Edits to a minibinder against major sperm protein

The target was major sperm protein from Strongyloididae.

Target sequence: MAAKLRNVRDLVNKPEEPDFKLKIEPTSRLVFQGDKIDSGNTAIQVLIENITEERQAYKIKCTSTELFRVRPPIGVLEPKEITTVTVAFSAGKSGVPECFKHFFAFYHVKAGESKNIKQLWSTTKKPDGVKRMWCIFLKMDGSEFTPPILTDQKPADPDKNTKENNNKETKENNNNTAKKE

Starting minibinder sequence: QSKFRSYRFTAIDKKGNEIRGVYNLRKKEFNILQQYGMSEKIQEKLTKKAKKKFKKILKKGPPKKRTVTLYIN

The predicted pose of the binder on its target:
């Protein structure tokens, strides 16, 4: 199964971004697998566990709000609590993308006694931890659903696309989540 | 007694079918992790039995370990 994937390096944080300090499963890649993931919805789960002694808020962003839905995209974890985040993929008219083109970014920040986590994130200038994970799309035999087209093109910066998608909708409406609904 | 606010569980029936999930004690919510290759009908039946058995364990107090294994008939 893994022997059929290209050897692509995991995403690394920008130099100013602190390491992700919560426990997260999977740890490196979001895998959407099936022979029919080009139709309907394919859902996977991400587990985030607050292994710290402090209340933590989390936020999740992705490179495409058309391809992915995240439930919940934002939330709070008490110490020693686990949340299950559902990520649903839908190919739509675009088809299944190539592996290693889209990614998710997972953020956390100490929440203290904050009552409004949306406001907490809107006023946060620097998160306390960041982790990025590639999305990969596989058939049941482990091969890439959409094999790569051989090219020398350098991929676009996925972090820019994630931020610009959210900012385009509203600076004044303060809708900073990566959800469509 | 327990310091955990969430529990992982694994439910296994006699045929070897296995589901995994998380129970959040504060929210009193079950979340079942997706299992590839299992029919939806089998997963639904095993899920119902696992939730019922886990609730019986909770009546005796929160489990002492993070992970609870449930054997389903």
């Amino acid at each position: 199964m893994a022997a059929k994937l290209r050897n692509v390096r995991d995403l690394v944080n920008k130099p100013e971004e602190p390491d992700f300090k919560l426990k997260i499963e999977p740890t490196s890649r979001l895998v959407f697998q099936g022979d029919k993931i080009d139709s309907g919805n394919t859902a996977i789960q991400v587990l985030i566990e607050n292994i710290t002694e402090e209340r933590q808020a989390y936020k999740i962003k992705c490179t495409s709000t058309e391809l992915f839905r995240v439930r919940p995209p934002i939330g709070v974890l008490e110490p020693k609590e686990i949340t299950t985040v559902t990520v649903a993929f839908s190919a739509g008219k675009s088809g299944v993308p190539e592996c290693f083109k889209h990614f998710f970014a997972f953020y956390h920040v100490k929440a203290g006694e904050s009552k409004n986590i949306k406001q907490l994130w809107s006023t946060t200038k620097k998160p306390d931890g960041v982790k990025r994970m590639w999305c990969i799309f596989l058939k049941m035999d482990g091969s890439e659903f959409t094999p790569p087209i051989l090219t020398d093109q350098k991929p676009a910066d996925p972090d820019k696309n994630t931020k610009e998608n959210n900012n385009k909708e509203t600076k004044e409406n303060n809708n900073n989540t990566a959800k469509k609904e | 007694q327990s310091k955990f606010r969430s529990y992982r569980f694994t439910a296994i029936d006699k045929k070897g079918n296995e589901i995994r999930g998380v129970y959040n004690l504060r929210k009193k919510e079950f979340n079942i992790l997706q299992q590839y290759g299992m029919s939806e009908k089998i997963q639904e039946k095993l899920t119902k039995k696992a939730k019922k058995k886990f609730k019986k364990i909770l009546k005796k107090g929160p489990p002492k370990k993070r992970t609870v294994t449930l054997y389903i008939n």

All structures and binding outcomes described here were computational predictions, and none came from an assay.

The first mutant combined S6M, R26Q, I32A and R66L and was predicted to bind far worse than the starting design. Binder Arg26 and Arg66, both in loops, had formed salt bridges with target Glu81 and Glu49, respectively. Binder Ser6, in the first strand, had hydrogen-bonded to the backbone of target Ile82, while binder Ile32 only grazed the target. The mutant could not be placed reliably. Lost charge pairing may have contributed, but no edit was isolated.

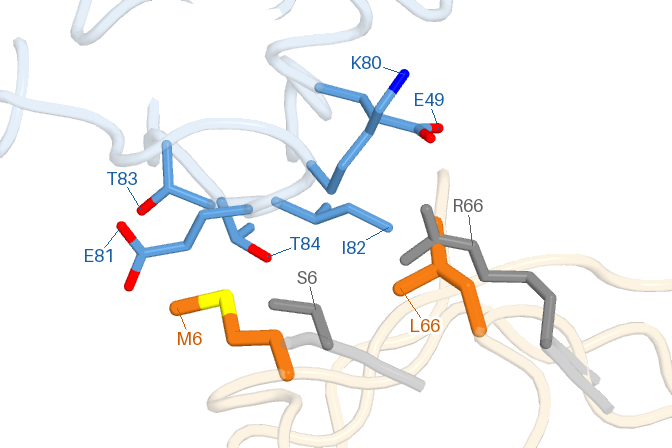
S6M and R66L near target Glu49, Lys80, Glu81 and Ile82, with old side chains gray, new ones orange and target residues blue. Throughout, dashed lines are the polar contacts of just the one model drawn; the description keeps to bonds found in a majority of the models.

E29L was predicted to be strongly deleterious. Binder Glu29, in the third strand, had made no persistent contact with the target, yet exchanging its charge for a hydrophobic side chain left no dependable model of the complex. The contacts did not explain this result.

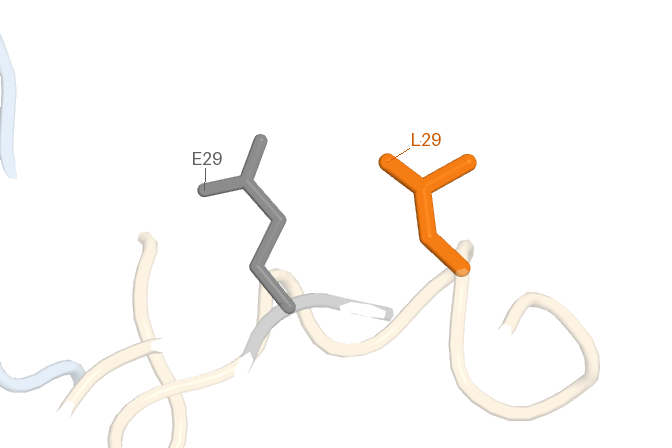
E29L, with the mutant laid onto the earlier pose and no target residue close enough to draw.

A mutant carrying R5W, N31T, Q34N and R66E was expected to be a much weaker binder. Binder Arg5, in a loop, had lain against target Glu78 and Glu81, while binder Asn31 and Gln34 had met target Thr84 and Gln45, respectively. No convincing complex emerged. Placing glutamate where binder Arg66 had paired with target Glu49 could have caused repulsion, although the other edits may have mattered as much.

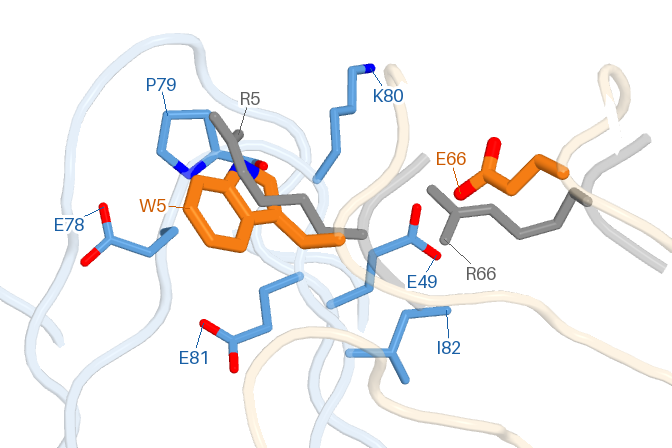
R5W and R66E with target Glu49 and the stretch from Glu78 to Ile82.

R8N was predicted to impair binding severely. Binder Arg8, in the first strand, had formed a salt bridge with target Glu25 despite lying near the like charge of target Lys23. With the short, neutral asparagine, the binding mode became uncertain, suggesting that it offered nothing to replace the ion pair.

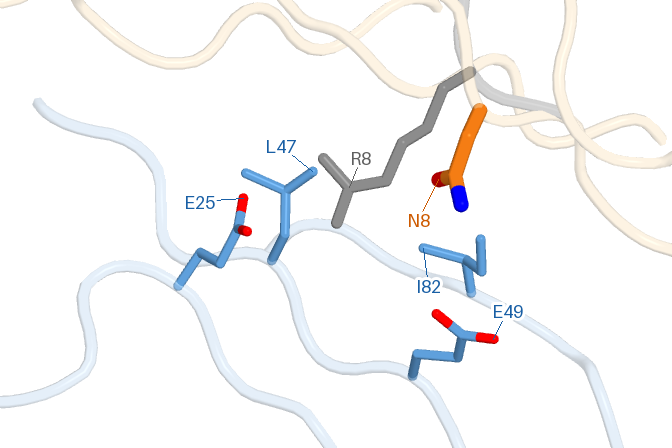
R8N with target Glu25, Leu47, Glu49 and Ile82.

Together, S6K, R20K, Q34L and Y36F were predicted to be highly deleterious. Binder Ser6 had fitted against target Glu81 and Ile82, and the backbone of binder Gln34 had bonded to target Gln45. Binder Arg20 and Tyr36 had no lasting contacts. The mutant lacked a well-defined position on the target, perhaps because lysine was too long for the serine's site, but the effects could not be separated.

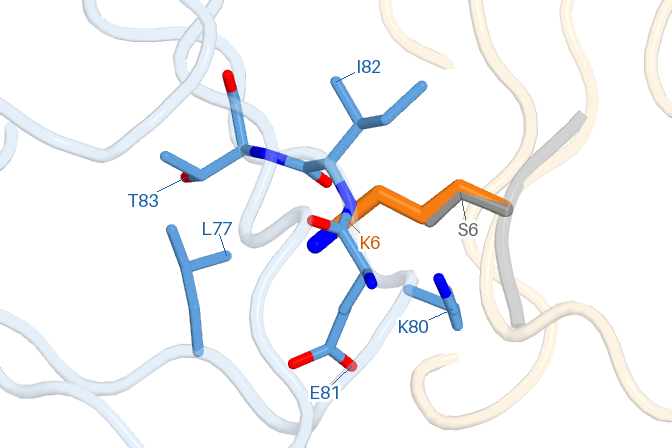
S6K, laid onto the earlier pose, with target Lys80, Glu81, Ile82 and Thr83.

The R26K mutant was predicted to bind far worse. Binder Arg26 had rested on target Glu78 and paired with target Glu81. Lysine kept the positive charge but gave no reliable complex, which suggested that the reach or flat shape of the guanidinium group mattered beyond charge alone.

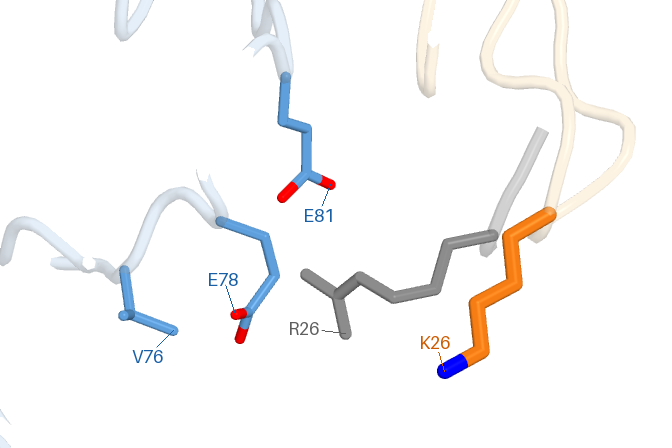
R26K with target Val76, Glu78 and Glu81.

N31L was expected to give a much weaker binder. Binder Asn31, in the third strand, had sat against target Thr84, and no trustworthy contacts could be assigned to its replacement. Leucine is similar in size but its side chain cannot form hydrogen bonds, so this threonine-lined patch may have preferred a polar partner.

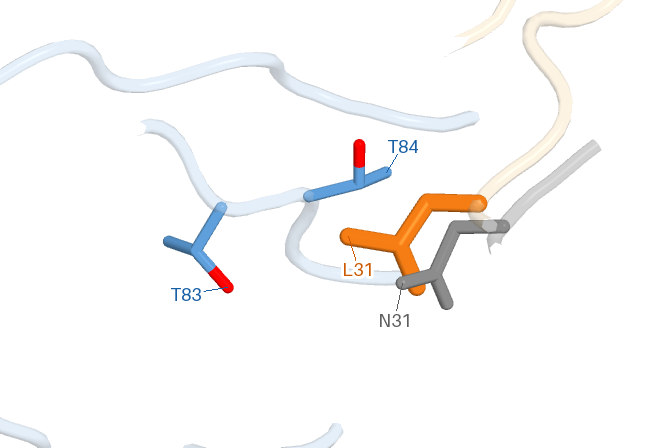
N31L with target Thr83 and Thr84.

L33F was predicted to impair binding. Binder Leu33, in a loop, had touched both Gln45 and Leu47 of the target, whereas phenylalanine kept only the latter. Binder Tyr36 gained contacts with target Val31 and Gln33, but binder Arg5 lost its backbone hydrogen bond to target Lys80. The larger ring may have nudged the binder at the expense of that backbone pairing.

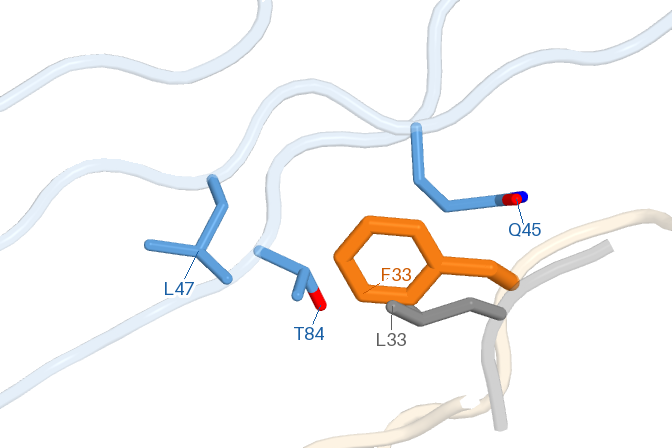
L33F with target Gln45, Leu47 and Thr84.

With N24Y, the design was predicted to bind far worse. Binder Asn24, in the second strand, had contacted target Glu81 and hydrogen-bonded to it. The mutant found no clear binding mode, plausibly because a bulky ring did not fit where the small amide had been.

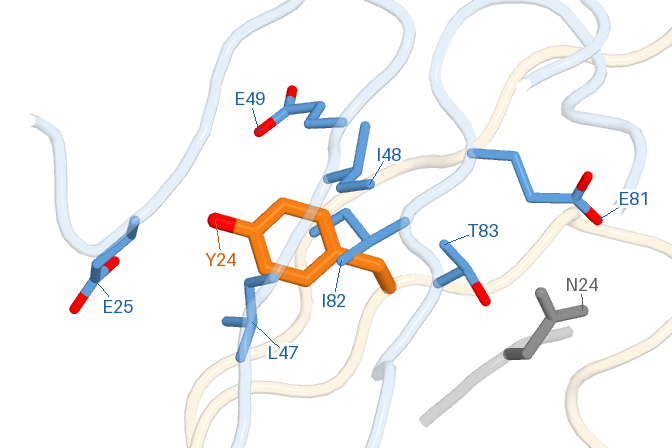
N24Y, laid onto the earlier pose, with target residues including Glu81, Ile82 and Thr83.

R5G was predicted to improve binding greatly, and this mutant replaced the starting design as the running best. Binder Arg5 had lain against target Glu78 and Glu81 and bonded to the backbones of target Pro79 and Lys80, whereas glycine only brushed this region. Meanwhile, binder Arg8 gained a salt bridge with target Glu49 and contact with target Ile82, and binder Asn24 lost its hydrogen bond to target Glu81. The local losses did not explain the gain, but a small, flexible residue may have let the adjoining first strand settle more favorably.

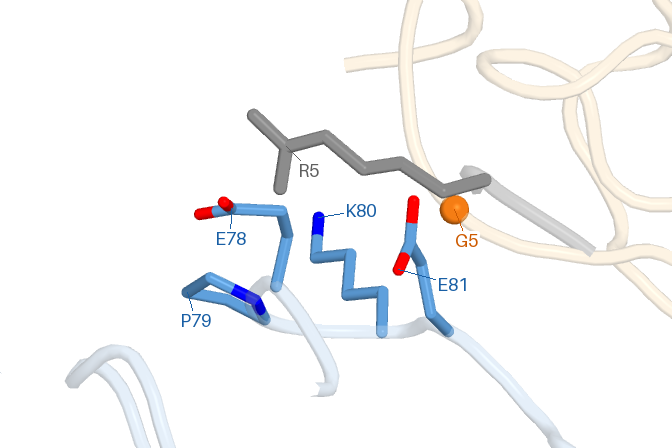
R5G with target Glu78, Pro79, Lys80 and Glu81.

Adding R8W, V22H, I32V and Q34V to the running best was predicted to be strongly deleterious. Binder Trp8 covered target Leu47 and Ile82 but gave up the arginine's salt bridges with target Glu25 and Glu49. In the second strand, binder His22 kept the valine's contact with target Ile82, touched target Thr83 and hydrogen-bonded to target Thr84. Both new valines preserved backbone bonds to target Gln45. The added contacts may not have compensated for the lost ion pairs, although no single edit could be blamed.

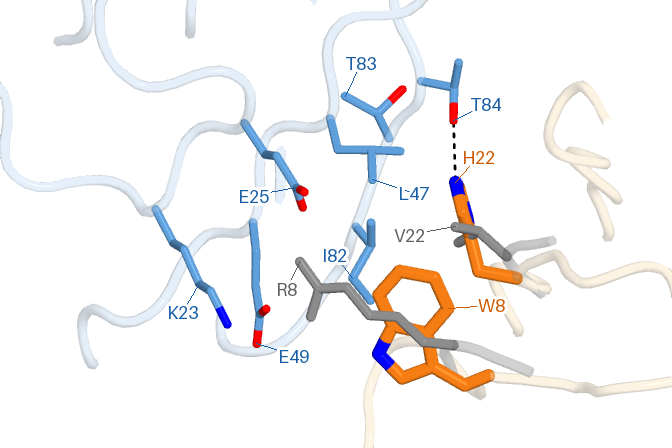
R8W and V22H with target Glu25, Leu47, Glu49, Ile82 and Thr84.

N31Q was predicted to be neutral and was not retained at this step. Where binder Asn31 had simply touched target Thr84, the longer glutamine also hydrogen-bonded to that residue's side chain and backbone. The site tolerated this amide, but the new bonds brought no evident advantage, perhaps because they merely replaced bonds to water.

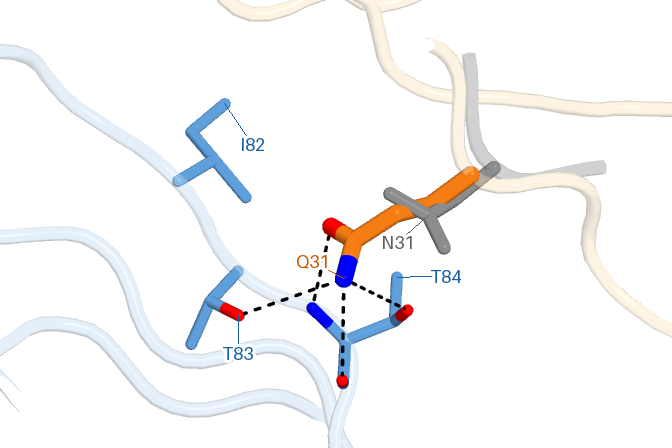
N31Q with target Ile82, Thr83 and Thr84.

The mutant with S6L, R26E, L33R and R66Q was predicted to bind far worse. Binder Ser6 had bonded to the backbones of target Lys80 and Ile82, binder Leu33 had rested on target Leu47, and binder Arg66 now only skimmed target Lys80. No dependable complex was obtained. Possible causes included crowding at binder position 6, a charge beside target Leu47, and an acid replacing binder Arg26 opposite target Glu78 and Glu81.

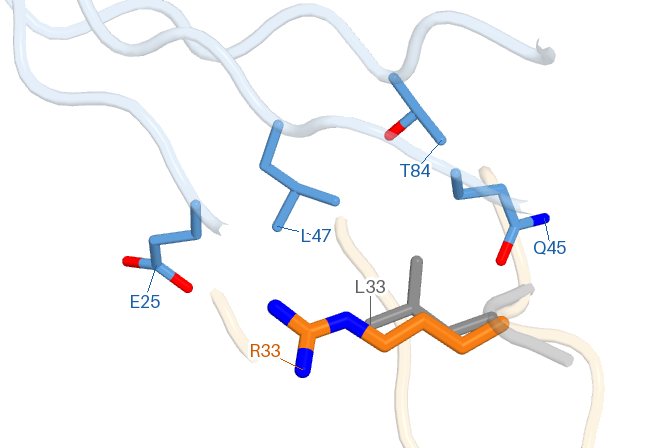
L33R, laid onto the earlier pose, with target Glu25, Gln45, Leu47 and Thr84.

The R26Y mutant was expected to be a weaker binder than the running best. Binder Tyr26 lay against target Glu78 and Glu81 and bonded to the backbone of target Pro79, but could not reproduce the arginine's salt bridge. Binder Gly5 and Asn24 gained hydrogen bonds, while binder Arg8 lost its hold on target Glu49 and Ile82. The flat ring seemed to replace the arginine's packing, with the new hydrogen bonds falling short of the lost ion pairs.

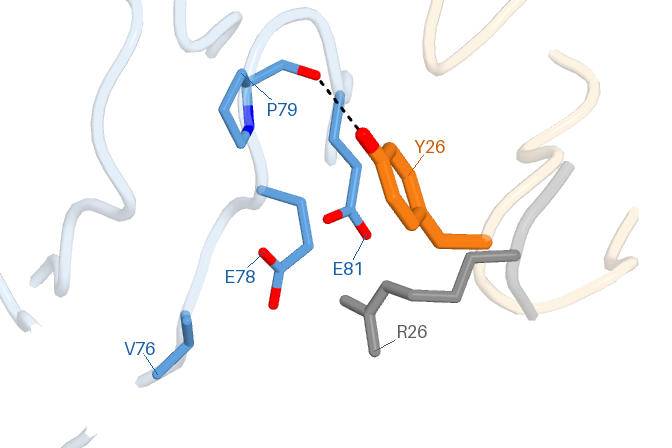
R26Y with target Val76, Glu78, Pro79 and Glu81.

The combination of R8L, N31Q, R66N and T67R was predicted to be beneficial, and all four edits joined R5G in the running best. Binder Leu8 gave up the arginine's salt bridges and made hydrophobic contact with target Leu47. Both acids found other partners: target Glu25 paired with binder Arg20, and target Glu49 with binder Arg67 in the fourth strand, despite the nearby target Lys23. Binder Asn66 also hydrogen-bonded to target Glu49, and binder Gln31 to target Thr83 and Thr84. Binder Gly5 and Asn24 bonded to target Lys80 and Glu81, respectively. Covering the leucine while keeping the acids paired may have produced the gain, but credit belonged to the set, and N31Q alone had been neutral.

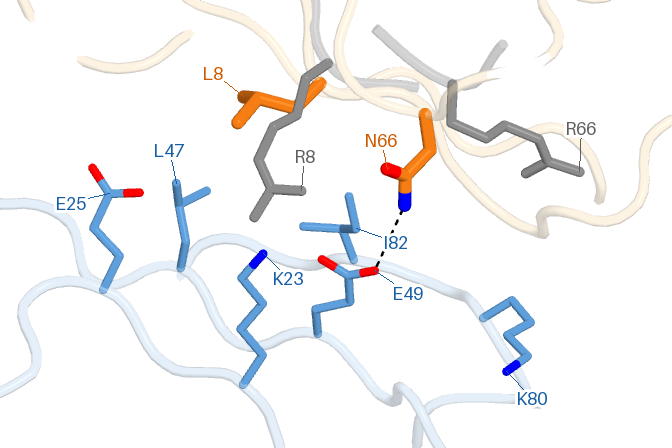
R8L and R66N with target Lys23, Glu25, Leu47, Glu49 and Lys80.

S6A, R26E, L33V and R67M were jointly predicted to impair binding severely. The edits removed the salt bridges from binder Arg26 to target Glu81 and from binder Arg67 to target Glu49. They also trimmed binder Ser6 and Leu33, the latter having touched target Gln45, Leu47 and Thr84. The mutant could not be positioned with confidence, consistent with poorer charge matching, looser packing or both.

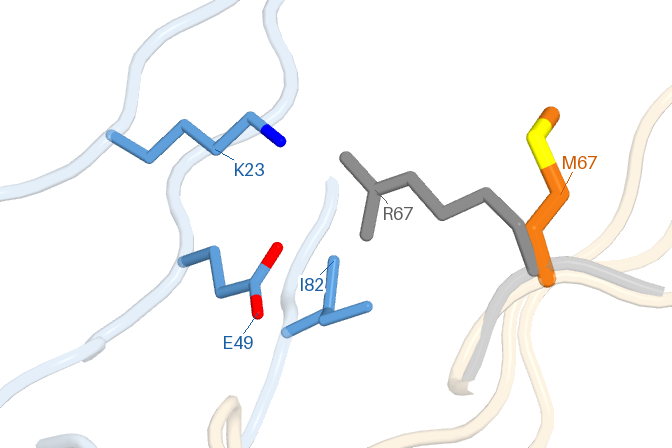
R67M, laid onto the earlier pose, with target Lys23, Glu49 and Ile82.

S6R was expected to yield a much weaker binder. Binder Ser6 had bonded to the backbones of target Lys80 and Ile82. Arginine still touched target Ile82 but bonded to target Thr83 instead, and the binder shifted. Binder Tyr36 and Asn66 gained hydrogen bonds, binder Gly5 and Asn24 lost theirs, and binder Val22 moved from target Ile82 to Thr84. The long side chain appeared to push the first strand out of alignment with the target.

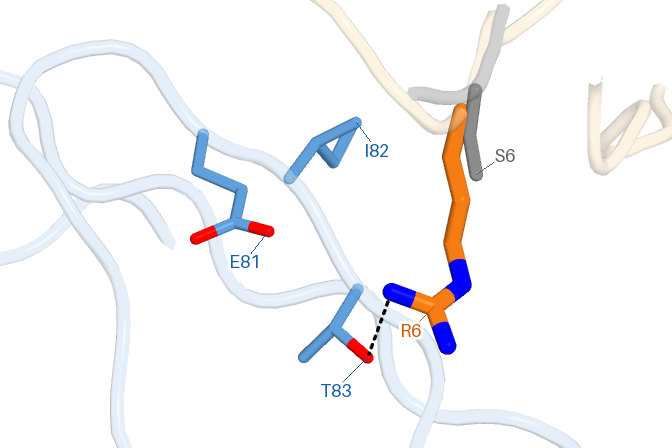
S6R, with the old binder laid onto the new pose, beside target Glu81, Ile82 and Thr83.

A mutant bearing F4E, R20Y, R26L and Q31I was predicted to bind far worse. Binder Phe4, in a loop, had made only glancing contact with target Lys80. Binder Arg20 and Arg26, however, had paired with target Glu25 and Glu81, and binder Gln31 had bonded to target Thr83 and Thr84. No credible complex remained, possibly because the replacements could not sustain these polar interactions, though their separate effects were unknown.

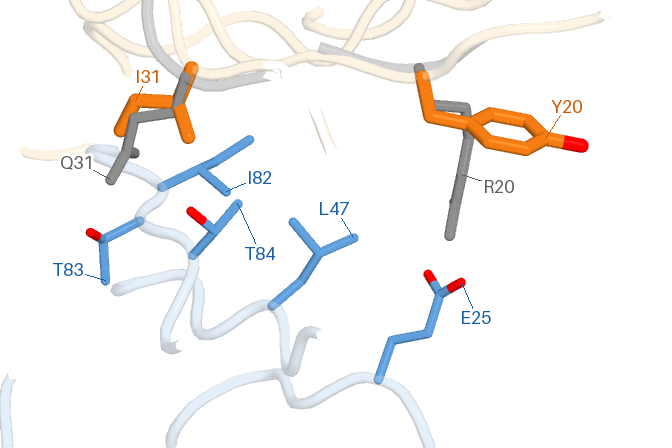
Q31I and R20Y, laid onto the earlier pose, with target Glu25, Leu47, Thr83 and Thr84.

The best design overall carried R5G, R8L, N31Q, R66N and T67R. It was predicted to bind far better than the starting design, and its interface was modelled with confidence.

Final sequence: QSKFGSYLFTAIDKKGNEIRGVYNLRKKEFQILQQYGMSEKIQEKLTKKAKKKFKKILKKGPPKKNRVTLYIN

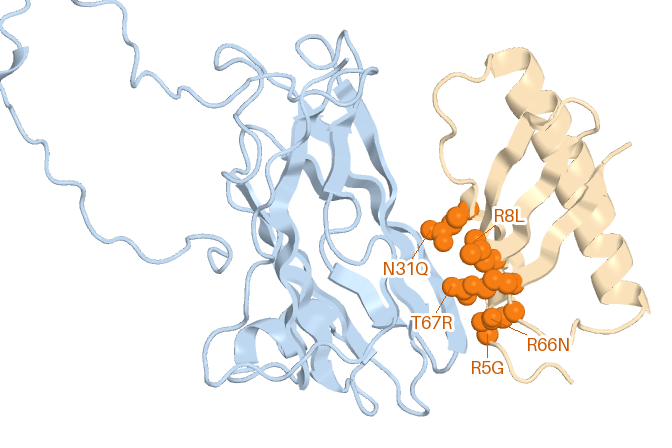
The final complex, with the target pale blue, the binder pale orange and side chains that differ from the start as orange spheres.

Overall, the predictions favored a binder that paired closely with the target strand from Lys80 to Thr84, using small residues at binder positions 5 and 6. Glycine at position 5 was the only single edit predicted to improve binding, and binder Ser6 bonded to the target backbone. Aliphatic side chains at binder positions 8, 22 and 33 covered target Leu47 and Ile82. Amides at binder positions 24, 31 and 66 met target Glu81, the Thr83 and Thr84 pair, and Glu49, respectively, while binder Gln34 and Tyr36 held target Gln45 and Ala43.

The predictions also favored arginine partners for target Glu25, Glu49 and Glu81, supplied by binder Arg20, Arg67 and Arg26. The first two acids accepted partners from different positions, whereas no tested replacement matched binder Arg26, not even lysine. Changes to avoid in the binder included bulky side chains at positions 6, 24 and 33, leucine at position 31, and removal of a salt bridge without a substitute. Leucine in place of binder Glu29 was also disfavored, for reasons the contacts did not reveal.